Interviewer: Let's start with the two sequences. The target is the anaerobic benzoate catabolism transcriptional regulator from Bacteroidales, or possibly one domain of it.
Target sequence: MWREMSNPAILVEIGKRLKEYRIRNDMTQKDVAEHAGVGIDTVLRVERGDNISTLKLIAILRSLDMLENLDEFIPKPPVSPILYKKLMGKQRYRVRKR
The binder is a nanobody, numbered sequentially along the chain shown.
Starting binder sequence: QVQLVESGGGLVQAGGSLRLSCAASGFTFSKRQMRWYRQAPGKEREWVAAIRRDGDLTYYADSVKGRFTISRDNAKNTVYLQMNSLKPEDTAVYYCNVNANPSLNDDDDYWGQGTQVTVSA

Modelled complex:
Amino acid sequence: MWREMSNPAILVEIGKRLKEYRIRNDMTQKDVAEHAGVGIDTVLRVERGDNISTLKLIAILRSLDMLENLDEFIPKPPVSPILYKKLMGKQRYRVRKR
Amino acid sequence: QVQLVESGGGLVQAGGSLRLSCAASGFTFSKRQMRWYRQAPGKEREWVAAIRRDGDLTYYADSVKGRFTISRDNAKNTVYLQMNSLKPEDTAVYYCNVNANPSLNDDDDYWGQGTQVTVSA
Repeated sequence: MWREMSNPAILVEIGKRLKEYRIRNDMTQKDVAEHAGVGIDTVLRVERGDNISTLKLIAILRSLDMLENLDEFIPKPPVSPILYKKLMGKQRYRVRKR
Repeated sequence: QVQLVESGGGLVQAGGSLRLSCAASGFTFSKRQMRWYRQAPGKEREWVAAIRRDGDLTYYADSVKGRFTISRDNAKNTVYLQMNSLKPEDTAVYYCNVNANPSLNDDDDYWGQGTQVTVSA
């Protein structure tokens, strides 16, 4: 579904979701601007689907307590099987007692 | 019908402490974020601190971080501002604030009458 959306349409959906989370947190747009240290126009633009800087987006996410969502957004890449074998080869073998 | 009544202001020496209280009525206190603002003579009103409805998250202006602590008691419909390490530049009228309908209209801000805090050098 994301794959079928234009980039501007994705920004509109992101803005709608940020607005919904702001309202669920009982915050005004002014609250977000104050807590994030950004101008009120930045908050208005992001909620309407306009482009804003990545740094300002991070500040807004912090004000909404949504930074942990970055783990789902850009997950840490898994350790490769080749690298995993190299790491395990450096470990001492342990003998289980009993 | 929303009423906010601040108390606890006064005169204190620099380095001292004060605790402000705001008694709230006329809305469902436990569902609303509460805020403190202040206004020094000849200056615009500025945001100081905010606390979410459950008390789980707090926010502070940079000028007060580490010195002020906002808290709330939802059973008593009261929000507090503990002010430590007070400086002469903290001298202002302090206002409690709520927006009663943040999802509908930013114009529903309500303010108390304020409490004067004066910090002498």

Interviewer: Where does the binder sit?

Designer: Mostly on target residues 22 to 35, two helical stretches joined by a loop, with Ser63 and Asp65 alongside. The surface is polar and mixed in charge: Asp26, Asp31, Glu34 and Asp65 are acidic, while Arg22, Arg24 and Lys30 are basic. In the starting design, the binder's Arg32 and Arg35 form salt bridges with Asp26 and Asp31. Tyr37 and Trp47 cover Glu34, CDR2 reaches Ser63 and Asp65, and CDR3 lies along Ile23, Asp26 and Thr28. Every structure and verdict here is a prediction model's reading of the interface, not a laboratory measurement.

Interviewer: The first candidate is Gln33Lys, in CDR1. What does the swap do?

Designer: It outperforms the baseline in silico, so Lys33 is carried forward. Gln33 hydrogen-bonds to Asp31 through its side chain. Lys33 gives that up but lies against Asp26, Met27 and His35 and hydrogen-bonds to His35, while the backbone bond to Asp26 stays. A positive charge probably suits this acidic patch. Nearby, Pro102 gains Met27 and Thr28, though Arg52 loses its bond to Ser63's backbone.

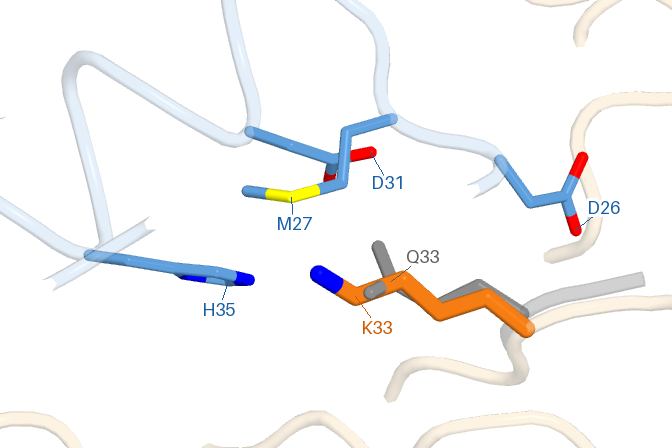
Gln33Lys in close-up, with the old glutamine gray, the new lysine orange, and target residues Asp26, Met27, Asp31 and His35 blue. In every panel, a dashed line is a polar contact in that particular model; the discussion ignores those that don't recur across predictions.

Interviewer: Next is Tyr59Ile, in CDR2. How does it compare?

Designer: It is predicted to bind far more weakly, and the baseline stands. Tyr59 rests against His35 and Ser63 and hydrogen-bonds to Ser63's backbone. With Ile59 the model finds no placement it trusts. Isoleucine has no polar group to replace that hydrogen bond, which may be part of the reason.

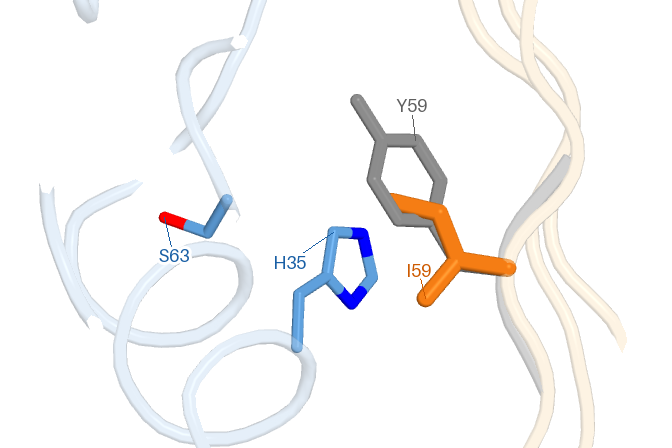
Tyr59Ile laid onto the earlier design's pose, beside target residues His35 and Ser63.

Interviewer: And Leu57Asn, also in CDR2?

Designer: The calculation strongly disfavors it, so Leu57 stays. Leu57 lies against Asp65 at the edge of the site, and with Asn57 the predicted pose is no longer reliable. Asparagine is more polar and less greasy, so it may cover that edge less well.

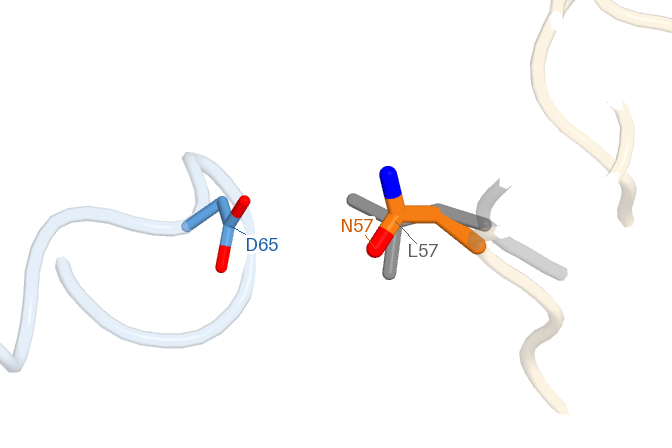
Leu57Asn in close-up, with target residue Asp65.

Interviewer: Arg32Asn returns us to CDR1. What happens there?

Designer: By the model, this candidate is much less likely to bind, and it is dropped. Arg32 makes a salt bridge with Asp26. Neutral Asn32 cannot, and no dependable pose emerges. The lost charge pairing is a likely cause.

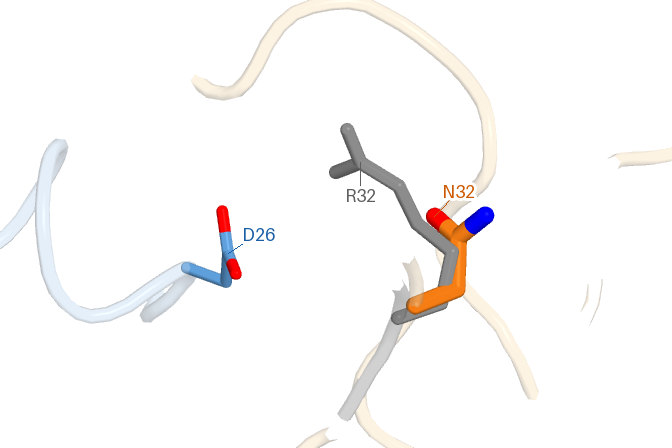
Arg32Asn in close-up, with target residue Asp26.

Interviewer: Now a pair: Arg53Lys + Asp106Tyr, one swap in CDR2 and one in CDR3.

Designer: Together they underperform the baseline by a wide margin in silico, and neither is kept. Arg53 hydrogen-bonds to Arg24's backbone, while Asp106 only grazes Lys30. The model cannot place either replacement with confidence. Because the swaps arrive together, this result cannot say which one does the harm.

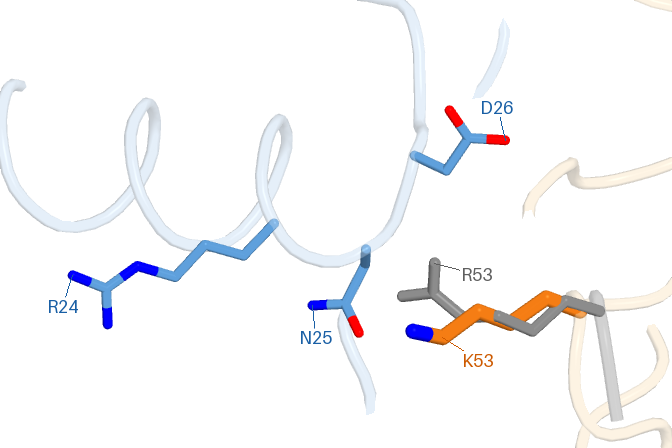
Arg53Lys, from the paired candidate, with target residues Arg24, Asn25 and Asp26.

Interviewer: What about Pro102Ala, in CDR3?

Designer: The predicted effect is strongly negative, and Pro102 remains. In the baseline it sits against Asp26, Met27 and Thr28. Ala102 holds no lasting contact, the binder shifts, and neighboring Asn105 loses its contacts with Gln29. Alanine's smaller side chain probably leaves too little surface to anchor the loop.

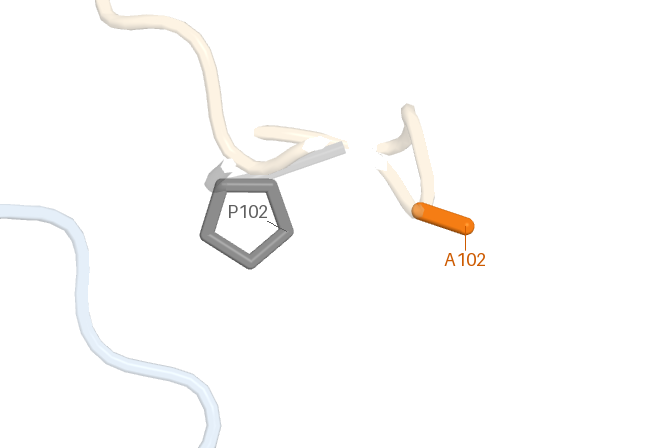
Pro102Ala, with the old binder laid onto the new pose and no target residue close enough to be drawn.

Interviewer: Another pair: Tyr59Phe + Asn105Arg.

Designer: This candidate is predicted to bind far more weakly, so both original residues stay. Phe59 still covers His35 and Ser63 but lacks the hydroxyl, and the bond to Ser63's backbone is gone. Arg105 loses Asn105's hydrogen bonds to Gln29 and just brushes Thr28. Pro102 also pulls away from Met27 and Thr28. Lost hydrogen bonding at both positions may contribute, in shares the pair cannot reveal.

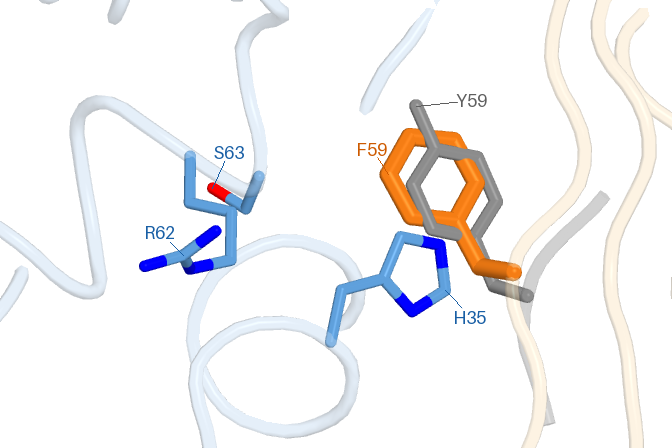
Tyr59Phe, from the paired candidate, with target residues His35, Arg62 and Ser63.

Interviewer: Arg53Gln tests CDR2 position 53 by itself. What does the model say?

Designer: It is disfavored by the calculation, though less severely than many of the other losing swaps, and Arg53 is kept. The hydrogen bond to Arg24's backbone disappears, leaving Gln53 in only faint contact with Asn25 and Asp26. Glutamine is polar too, but it is shorter and uncharged, which may limit its reach.

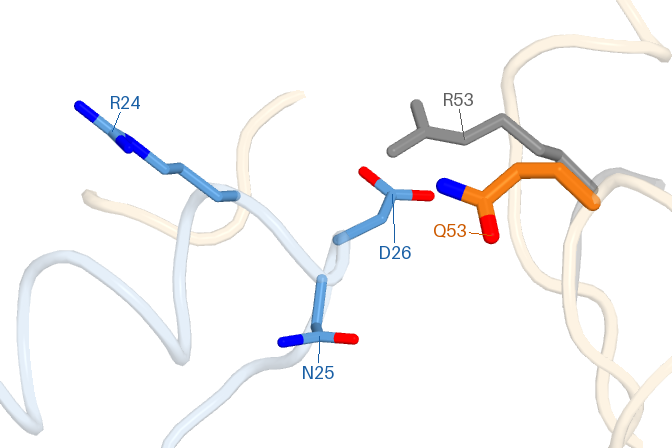
Arg53Gln in close-up, with target residues Arg24, Asn25 and Asp26.

Interviewer: On to CDR3 with Asn99Glu.

Designer: It is far less likely to bind, by the model, and the baseline is unchanged. Asn99 lies against Thr28, whereas Glu99 leaves the model without a convincing pose. A longer, charged side chain may simply fit poorly beside Thr28.

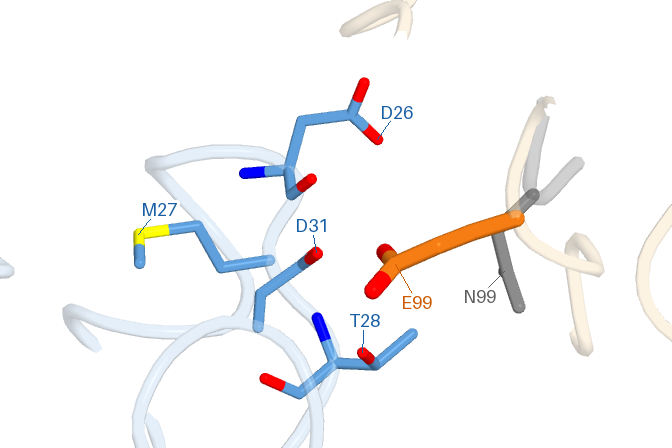
Asn99Glu laid onto the earlier design's pose, with target residues Asp26, Met27, Thr28 and Asp31.

Interviewer: Then Pro102Ala + Asp106Leu, both in CDR3.

Designer: The pair falls far below the baseline in silico and is not adopted. Neither Ala102 nor Leu106 keeps a stable contact. Leu104 picks up Ile23 and Asp26, but Asn105 again loses Gln29. Pro102Ala alone already has a large predicted cost, so loss of the proline's surface plausibly matters here. This pair does not show what Leu106 adds.

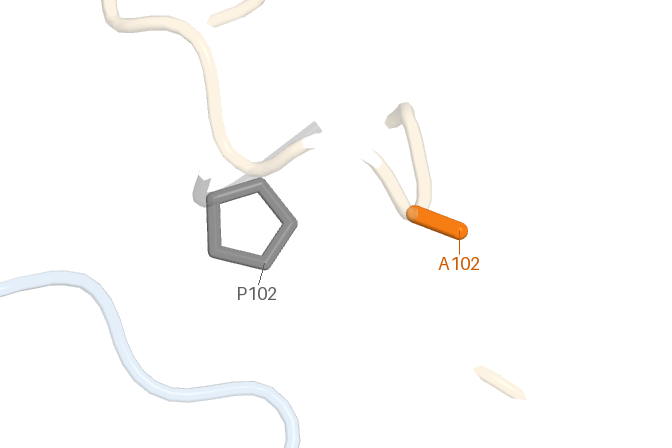
Pro102Ala, from the paired candidate, with the old binder laid onto the new pose and no target residue close enough to be drawn.

Interviewer: So what does Asp106Leu do alone?

Designer: It too is predicted to bind much more weakly, and Asp106 stays. Its only direct contact is a slight one with Lys30, which Leu106 loses, and Pro102 drops away from Met27 and Thr28. Losing a negative charge near a lysine may hurt, but so small a contact does not fully explain so large an effect.

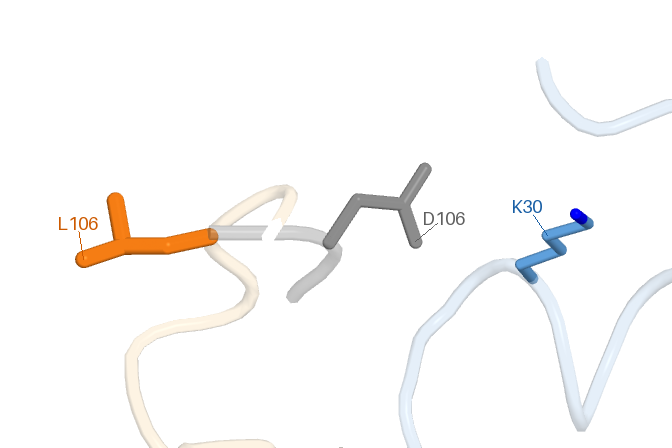
Asp106Leu in close-up, with target residue Lys30.

Interviewer: Position 99 again, with the opposite charge: Asn99Lys.

Designer: The calculation disfavors this one heavily as well, so Asn99 is retained. Its contact with Thr28 gives way to a pose the model does not trust. Since Glu99 fares badly too, the sign of the charge is probably not the issue; a long, charged side chain may be.

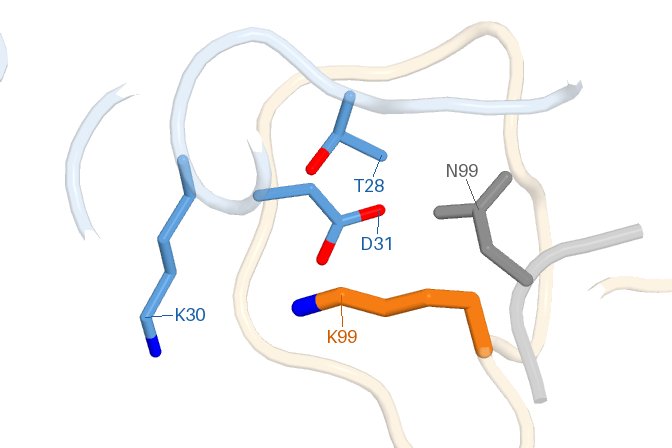
Asn99Lys in close-up, with target residues Thr28, Lys30 and Asp31.

Interviewer: Asn105Leu, a few residues along?

Designer: It underperforms badly in silico, and Asn105 is kept. Asn105 lies against Gln29 and hydrogen-bonds to both its side chain and its backbone. Leucine's side chain can form no hydrogen bonds, a likely reason the model loses confidence in the pose.

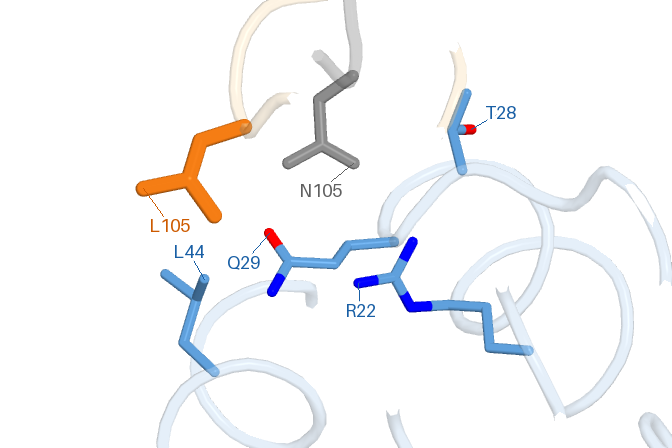
Asn105Leu in close-up, with target residues Arg22, Thr28, Gln29 and Leu44.

Interviewer: Ala50Met puts a larger residue in CDR2. How does it fare?

Designer: The predicted effect is negative and large, so Ala50 stays. Alanine comes only marginally close to His35, and with Met50 the model reaches no firm pose. The extra bulk may crowd the interface.

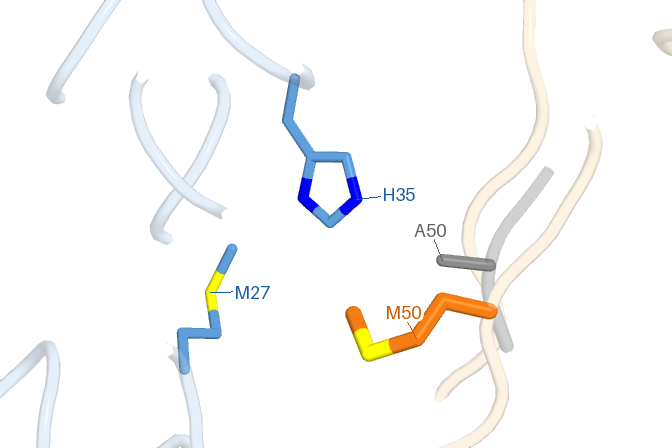
Ala50Met in close-up, with target residues Met27 and His35.

Interviewer: Next, Asp56Ser + Ser103Glu, joining CDR2 and CDR3.

Designer: This candidate is predicted to bind more tightly, and both swaps enter the baseline. Position 56 has no lasting target contact before or after, and Glu103 stays against Ile23 as Ser103 did. The visible gain is elsewhere: Arg52 forms a salt bridge with Asp65. That pairing of opposite charges may help, but the contacts do not show which swap brings it about.

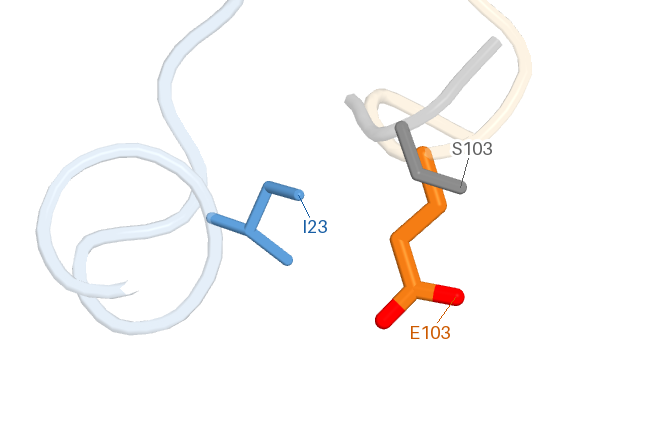
Ser103Glu, from the paired candidate, with target residue Ile23.

Interviewer: Against that updated baseline, Lys33Ile revisits CDR1.

Designer: It is much less likely to bind, by the model, so Lys33 remains. Ile33 keeps the backbone bond to Asp26 and touches Asp26 and Met27, but loses His35 and Asp31. Ala50 gains His35 and Arg52 gains Asn25, yet Arg52's salt bridge with Asp65 disappears. An uncharged, greasy side chain probably suits this acidic patch poorly.

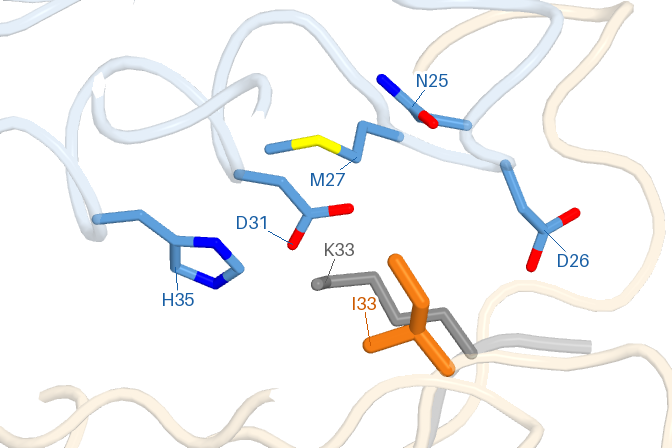
Lys33Ile in close-up, with target residues Asn25, Asp26, Met27, Asp31 and His35.

Interviewer: And Ala100Leu, in CDR3?

Designer: It is favored by the calculation and joins the baseline. Neither Ala100 nor Leu100 has a steady contact with the target. The one recorded gain is Pro102 reaching Ile23. Leucine's larger side chain may support the loop indirectly, but the contacts leave that open.

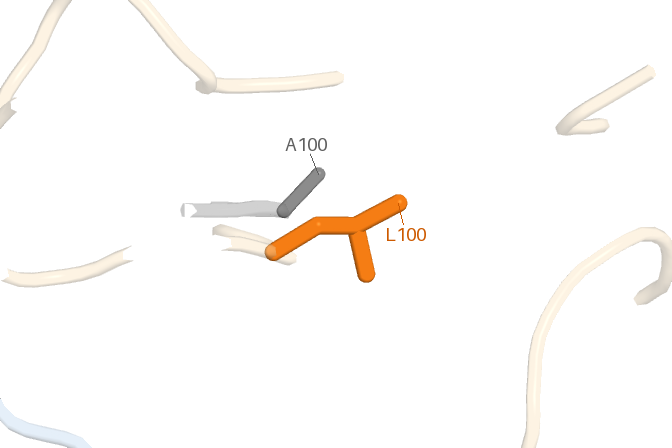
Ala100Leu in close-up, with no target residue close enough to be drawn.

Interviewer: Which design finishes best?

Designer: The one carrying Gln33Lys + Asp56Ser + Ala100Leu + Ser103Glu. It is predicted to bind far better than the start, with a confident modelled interface, though whether it truly binds is unknown.
Final binder sequence: QVQLVESGGGLVQAGGSLRLSCAASGFTFSKRKMRWYRQAPGKEREWVAAIRRDGSLTYYADSVKGRFTISRDNAKNTVYLQMNSLKPEDTAVYYCNVNLNPELNDDDDYWGQGTQVTVSA

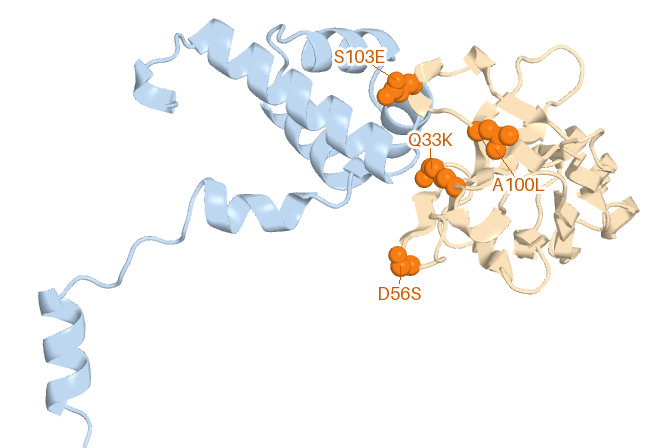
The whole final complex, with the target pale blue, the binder pale orange, and the side chains that differ from the start shown as orange spheres.

Interviewer: What does this target want from a binder?

Designer: The predictions favor positive charge in CDR1 facing the acidic residues: Arg32 for Asp26, and Lys33 over both glutamine and isoleucine. Arg35 pairs with Asp31 in the final model, but no swap tests it.

In CDR2, they favor a greasy Leu57 beside Asp65, a small residue at 50, and Arg53 for Arg24's backbone. Tyr59 appears to need both its ring and its hydroxyl, though phenylalanine was tried only alongside Asn105Arg. Arg52's bridge to Asp65 accompanies a predicted gain, but it is not isolated as the cause.

In CDR3, they favor Pro102 as a broad contact, Asn105 for hydrogen bonds to Gln29, and a compact, neutral Asn99 beside Thr28. Asp106 also matters in the model, despite its faint contact. Leu100 helps for reasons the contacts leave unclear, and the benefit of Glu103 cannot be separated from that of Ser56.

What to avoid, on these predictions, is removing charge at 32 or 33, adding charge at 99, trimming Pro102, enlarging Ala50, or putting a greasy residue where a side chain makes hydrogen bonds, as at 59 and 105.